# Editing a minibinder against a Vibrio DUF4160 domain-containing protein

The target is a DUF4160 domain-containing protein from Vibrio.

Target sequence: MIAVQRDYTLQDAKHFHAHIEVKVCGTIEVDISETDDHFTADLDHVEFKQMGDKTKVIVITEEDHKKWQLILDRRDAAQLHNDVDNAVEEFEILMNDLS

Starting binder sequence: NPSASSERRLEILHEVLGEIFEDLERRERRGSPDFRKAIEELREKAMAINLALEIILESSGSDPEDRKAYIRILQEAREFLRKYLKLKAKIRRQ

Here is the predicted structure of the unmutated complex.
């Protein structure tokens, strides 16, 4: 299994729990336990915006262009950002290995 | 260690093709009908390549025909991955 799975407590007032999967094929999947929201987006549509000691992670789904915002603490956001970067790099490595 | 490296590469490829197959299924259900035919064709190709990989991964690997099949599958997979990226880029420009 090459997908990375993470569980975060969101840092807005509700403190909901997000399960996030980052896939080498270039997608991110998010499940919010408390709302049963499930959404998927391309890694190219994930943005990280620093807001003091927290980070707003913006995810835009392609099918409906809905904008999702996840507030993470700095440590969790840095970990997720690294996971996204690693997945992009792993796909490039795979493409180069097949040449 | 070349055969261990080769087997690991095929396992990674098999996993990534599985992820792509699931992504294409999602796009077929929820995506624009403008791309439906292209999505269906790539989904079927991903399945075909994965079935071929499963056969190669189960073989002994010492037969020269197995080596030829290995090379052909890597070439097909590379072309498939390029087409997948190209399709995603087209969908993004919509």
């Amino acid at each position: 299994m090459i997908a990375v799975q993470r569980d975060y407590t969101l840092q807005d007032a509700k403190h909901f729990h997000a399960h996030i999967e980052v896939k080498v094929c270039g997608t991110i999947e998010v499940d919010i336990s408390e709302t049963d929201d499930h959404f998927t987006a391309d890694l190219d549509h994930v943005e990280f915006k620093q807001m003091g000691d927290k980070t707003k992670v913006i995810v835009i789904t392609e099918e409906d262009h809905k904008k999702w915002q996840l507030i993470l603490d700095r440590r969790d956001a840095a970990q997720l950002h690294n996971d996204v970067d690693n997945a992009v790099e792993e796909f490039e490595i795979l493409m180069n290995d097949l040449s | 260690n070349p055969s261990a490296s080769s087997e690991r590469r095929l396992e990674i490829l098999h996993e990534v093709l599985g992820e792509i197959f699931e992504d294409l299924e999602r796009r077929e259900r929820r995506g624009s009908p403008d791309f439906r035919k292209a999505i269906e064709e790539l989904r079927e190709k991903a399945m075909a390549i994965n079935l071929a990989l499963e056969i190669i991964l189960e073989s002994s690997g010492s037969d020269p025909e197995d080596r030829k099949a290995y090379i052909r599958i890597l070439q097909e997979a590379r072309e498939f991955l390029r087409k997948y990226l190209k399709l995603k880029a087209k969908i993004r420009r919509q």

All structures and effects on binding described here are computed predictions, not measurements.

## Mutant 1

Problem: What happens when binder helix 3 takes L to R at position 74, A to V at 77 and R to H at 82?

Solution: Predicted affinity is about the same, so the starting design remains the current lead. R74 still rests against target L98 and adds a hydrogen bond to the backbone of target D97. V77 and H82 make firmer contact with target L98 and M95, respectively, but binder L81 loses target L94, which may offset the gains.

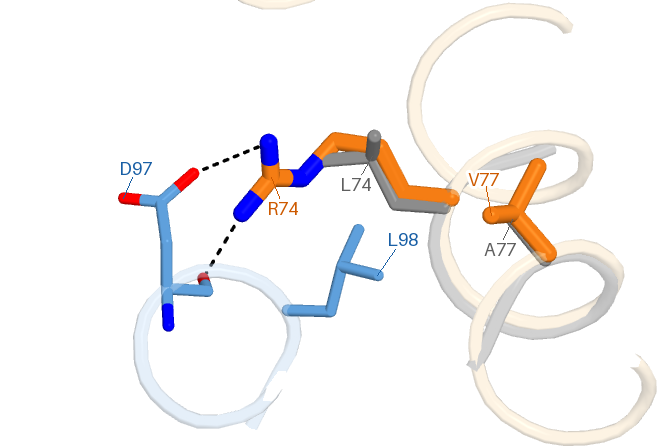
L to R at 74 and A to V at 77 near target D97 and L98, with old side chains gray, new ones orange and target residues blue. Only one of the repeated predictions is pictured each time, with dashes for its possible hydrogen bonds; the description keeps to bonds found in a majority of the models.

## Mutant 2

Problem: How does the binder respond to R to I at position 9 and R to P at 30, both in helix 1?

Solution: Predicted affinity is lower. I9 still touches target D97 but cannot form arginine's salt bridge. Position 30 only grazes target E63 before and after, though proline may disturb the helix. Either edit could be responsible.

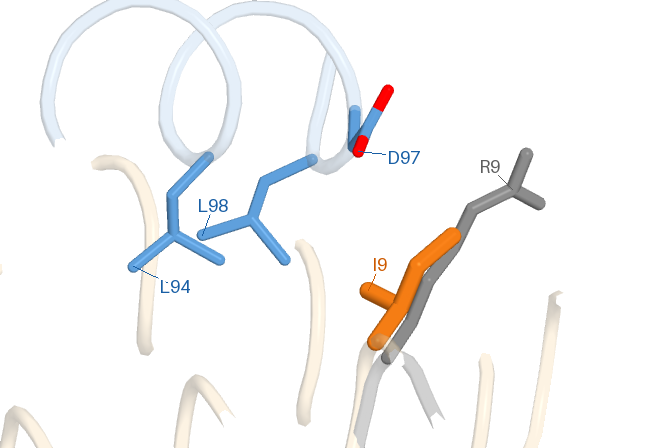
R to I at 9, beside target L94, D97 and L98.

## Mutant 3

Problem: What follows from R to L at position 9 in helix 1, with R to H at 78 in helix 3?

Solution: Predicted affinity is higher, and this mutant becomes the current lead. L9 also gives up the salt bridge, but lies against both D97 and L98 of the target. H78 trades a hydrogen bond to target S99 for packing across M95, L98 and S99. Better coverage of this largely nonpolar helix face may explain the pair's gain.

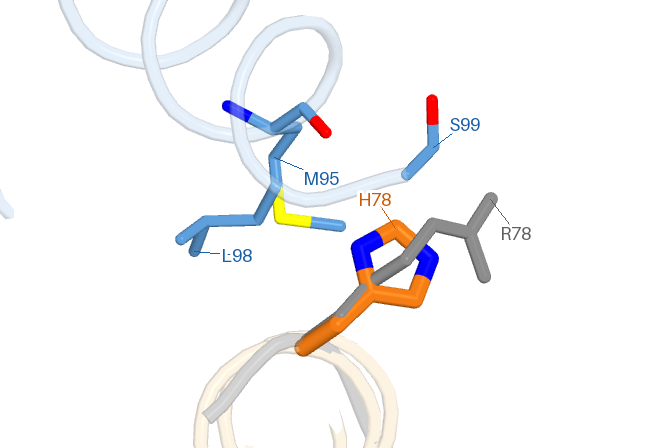
R to H at 78, beside target M95, L98 and S99.

## Mutant 4

Problem: How does the current lead fare with I to V at position 20, R to K at 26 and Y to F at 84?

Solution: The mutant has lower predicted affinity. The smaller V20 loses most of its contact with target C25. K26 leaves target T40 and the salt bridge to E63, pairing with E29 but approaching the like-charged K23. F84, like the tyrosine, hardly reaches the target. Looser packing and charge repulsion are plausible costs.

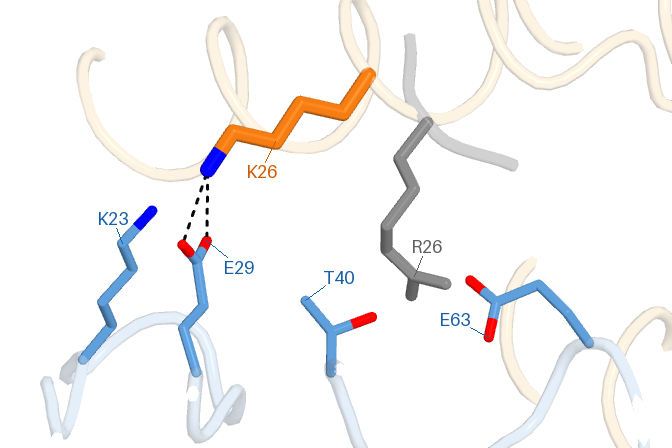
R to K at 26, with target K23, E29, T40 and E63.

## Mutant 5

Problem: What comes of L to Y at position 74 and Y to K at 84, both in helix 3?

Solution: Predicted affinity is much lower, and the binder cannot be placed reliably. In the current lead, L74 rests on target L98, while Y84 skims target C25 and T27. A tyrosine might crowd L98, but there are no dependable new contacts to explain the drop.

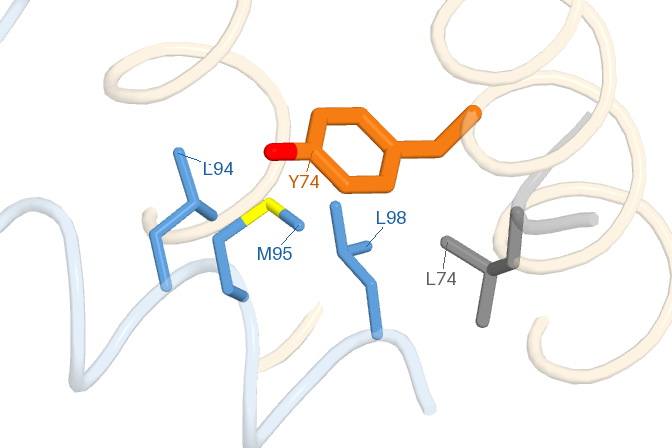
L to Y at 74, laid onto the earlier design's pose near target L94, M95 and L98.

## Mutant 6

Problem: What is the effect of E to W at position 19 in helix 1, with L to I at 74 and A to T at 77?

Solution: These edits lower predicted affinity. W19 extends its packing to target A3 but loses glutamate's hydrogen bonds to the backbone of target V24 and C25. Binder V16 also loses target V24 and F91. I74 and T77 meet target L98 much as their predecessors do, so tryptophan is the likeliest cause.

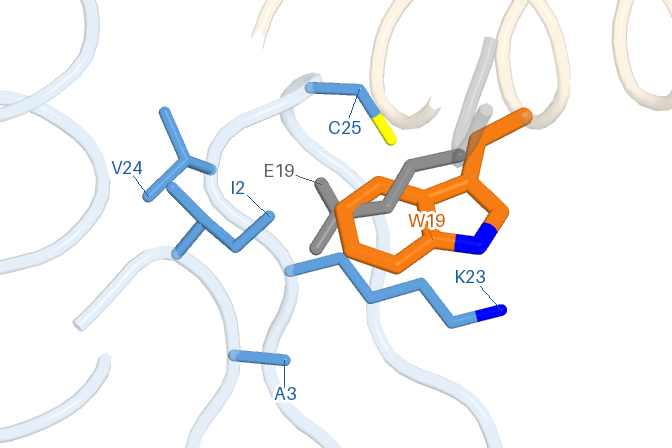
E to W at 19, among target I2, A3, K23, V24 and C25.

## Mutant 7

Problem: How do V to I at position 16, L to F at 81 and R to Q at 92 affect the current lead?

Solution: Predicted affinity is far lower. In helix 1, I16 loses target F91 and L94, while F81 in helix 3 spreads onto target L98. Q92 replaces salt bridges to target D42 and D44 with hydrogen bonds to D42, H45 and E62. Binder E19 loses its bonds to the target backbone too, suggesting that the added bulk may shift a snug fit.

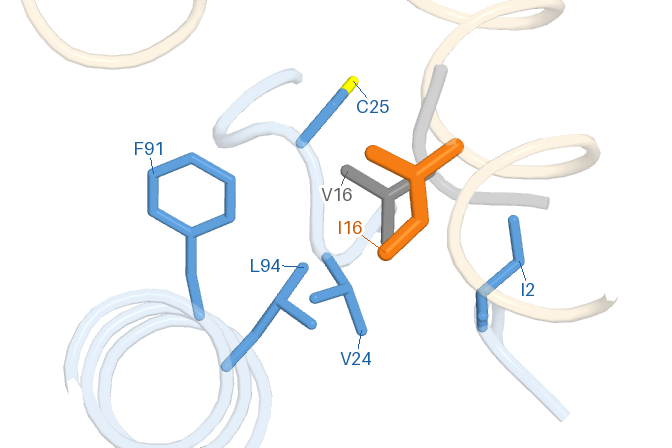
V to I at 16, with target I2, V24, C25, F91 and L94.

## Mutant 8

Problem: What if E to W at position 19 comes with R to Q at 26 and L to I at 85?

Solution: The result is much lower predicted affinity. W19 again sacrifices the hydrogen bonds to the target backbone, and neutral Q26 loses the salt bridge to target E63. I85 keeps contact with target F91, but binder V16 does not. Losing polar anchors and nonpolar packing together may explain the size of the fall.

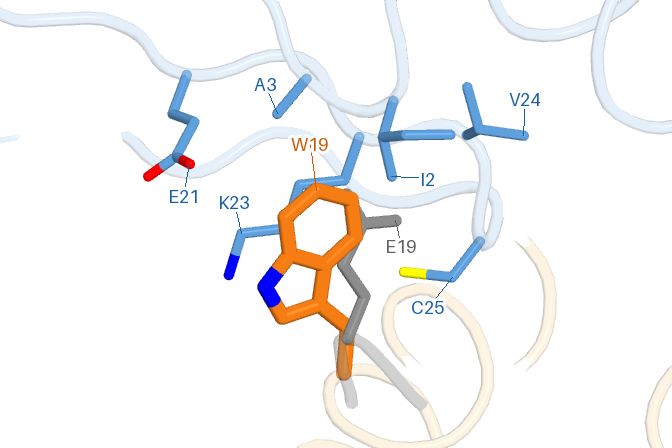
E to W at 19, near target I2, A3, E21, K23, V24 and C25.

## Mutant 9

Problem: What do L to Y at position 9 in helix 1 and L to F at 85 in helix 3 do?

Solution: Predicted affinity is sharply lower, with no trustworthy binding arrangement. In the current lead, L9 sits against target D97 and L98, and L85 against target F91. The rings may be too bulky, though neither can be singled out.

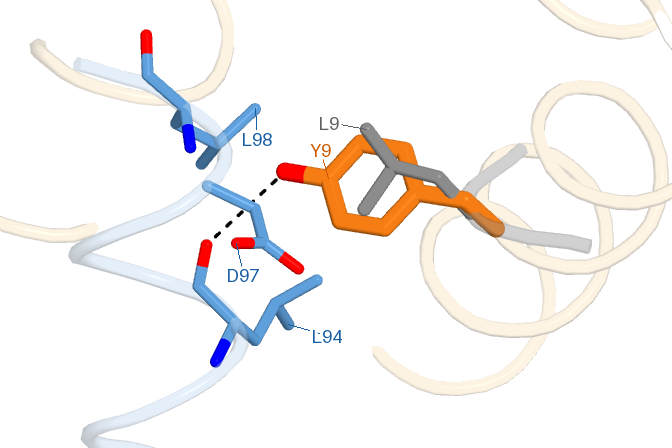
L to Y at 9, near target L94, D97 and L98.

## Mutant 10

Problem: How does helix 1 take E to L at position 15 and R to Y at 30?

Solution: Predicted affinity hardly moves, and the current lead stays. L15 leans on target I2 as the glutamate does, and Y30 only brushes target E63. Neither position seems to need its charge.

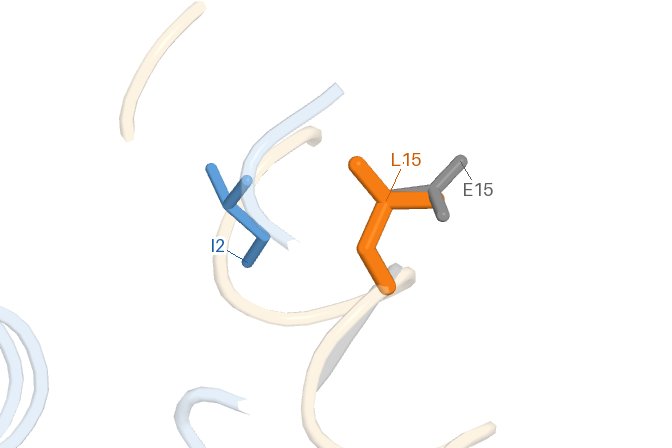
E to L at 15, beside target I2.

## Mutant 11

Problem: What results from E to Q at position 19, R to H at 30 and L to K at 74?

Solution: With higher predicted affinity, this mutant becomes the current lead. Q19 keeps the hydrogen bonds to the backbone of target V24 and C25 and adds one to that of I2, plausibly because an amide can donate as well as accept. K74 still meets target L98, H30 stays peripheral, and binder D23 now touches target T27. Q19 offers the clearest explanation, although it is not tested alone.

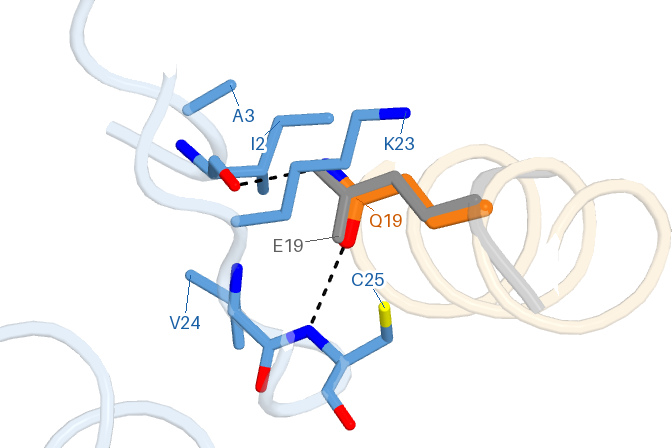
E to Q at 19, among target I2, A3, K23, V24 and C25.

## Mutant 12

Problem: What happens with D to T at position 23 in helix 1, plus Y to D at 84 and K to I at 88 in helix 3?

Solution: Predicted affinity is far lower, and the binder's placement is uncertain. In the current lead, K88 bonds to the backbone of target C25 and pairs with target D42, which isoleucine's side chain cannot do. The other edits replace residues near target T27 and C25 and may contribute.

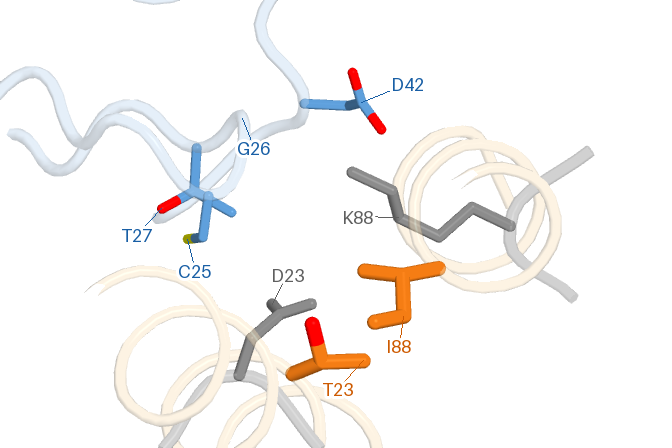
K to I at 88 and D to T at 23, laid onto the earlier design's pose near target C25, G26, T27 and D42.

## Mutant 13

Problem: How do E to D at position 15 and Q to R at 19, both in helix 1, change things?

Solution: The pair gives much lower predicted affinity. D15 keeps contact with target I2. R19 gains a salt bridge to target E21, but drops the backbone hydrogen bonds and brings positive charge near target K23, which loses its salt bridge to binder E22. The new pairing seems poor compensation.

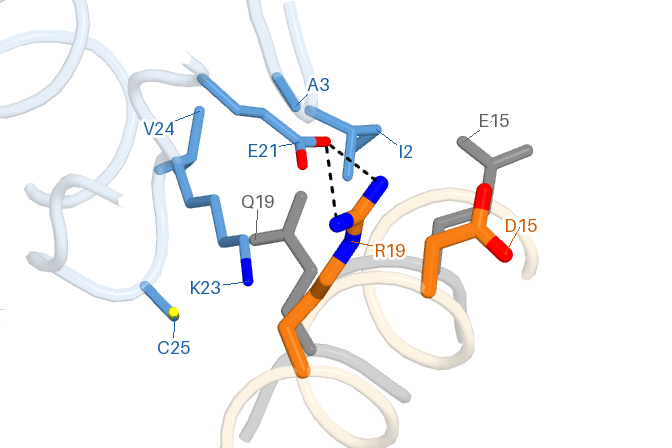
Q to R at 19 and E to D at 15, with target I2, A3, E21, K23, V24 and C25.

## Mutant 14

Problem: What is the effect of K to F at position 74 and I to K at 91, both in helix 3?

Solution: Predicted affinity comes out lower. F74 lies against target L98 as the lysine does, and binder position 91 still hardly reaches target E62. Binder Q19 gains packing on target I2 while binder D23 loses target T27. These small changes do not clearly explain the decline.

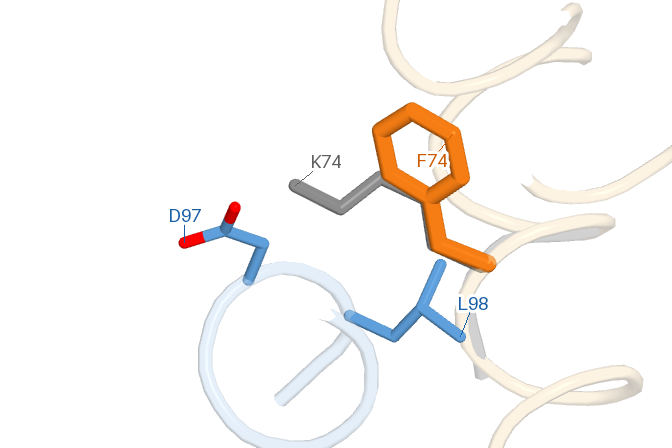
K to F at 74, beside target D97 and L98.

## Mutant 15

Problem: What follows from S to P at position 62 in a binder loop, with H to K at 78 in helix 3?

Solution: Predicted affinity is substantially lower. K78 still packs against target M95 and L98, and hydrogen bonds to S99 and the backbone of M95. Binder position 62 has no lasting target contact either way. The contacts leave the drop unexplained; proline may strain the loop, or histidine's ring may fit better.

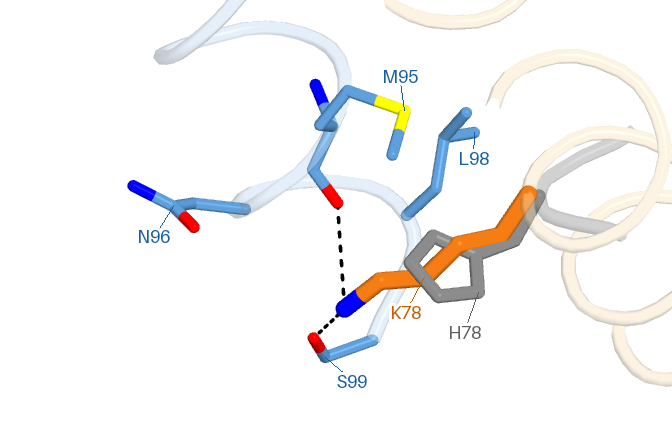
H to K at 78, with target M95, N96, L98 and S99.

## Mutant 16

Problem: How does the current lead respond to H to Y at position 30 and R to E at 82?

Solution: Predicted affinity is essentially unchanged, so neither edit is kept. Y30 remains at the fringe of target E63, while E82 largely gives up arginine's contact with target M95. Both positions appear tolerant of these edits.

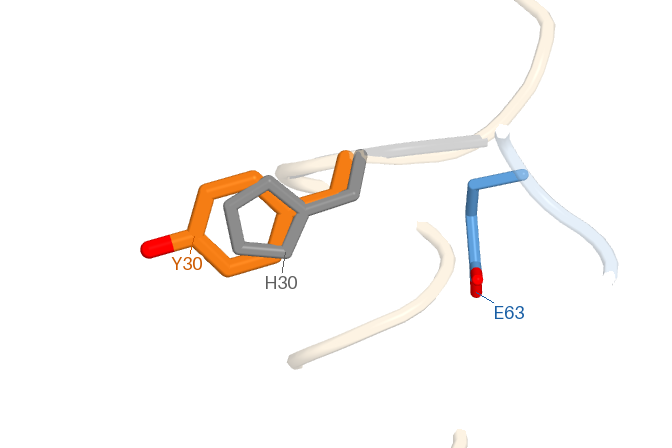
H to Y at 30, near target E63.

## What the target wants from a binder

The best design is mutant 11, which has higher predicted affinity than the start and a confidently modelled interface. It carries L9, Q19, H30, K74 and H78.

Final sequence: NPSASSERLLEILHEVLGQIFEDLERRERHGSPDFRKAIEELREKAMAINLALEIILESSGSDPEDRKAYIRIKQEAHEFLRKYLKLKAKIRRQ

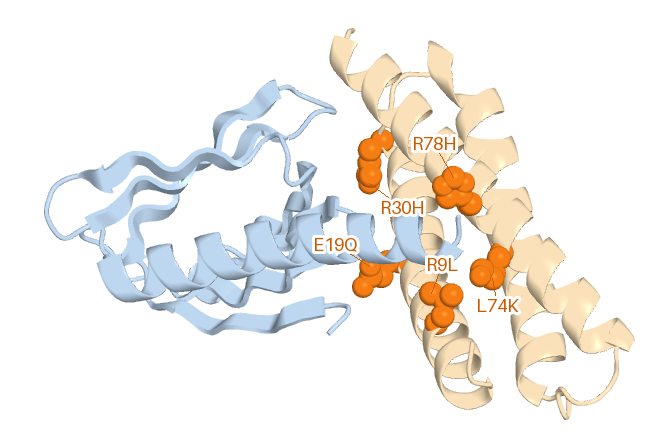
The final complex, with the target pale blue, the binder pale orange and side chains that differ from the start as orange spheres.

The predictions favor aliphatic side chains at binder L9, L13, V16, I20, L81 and L85, covering the target's nonpolar surface at I2, V24, C25, F91, L94, M95 and L98. H78 and the long, flexible K74 complete the packing around target L98.

They also favor an amide at binder position 19, bonding to the target backbone, and positive side chains at binder R26, R27, K88 and R92, facing target D42, D44, E62 and E63. Binder E22 complements target K23, while binder positions 15, 30 and 82 allow some variety.

The predictions argue against tryptophan or arginine at binder position 19, aromatic rings at 9, 74, 81 or 85, replacing Y84, removing the positive anchors, and proline at 30 or 62. Since every mutant combines edits, each of these preferences is an inference.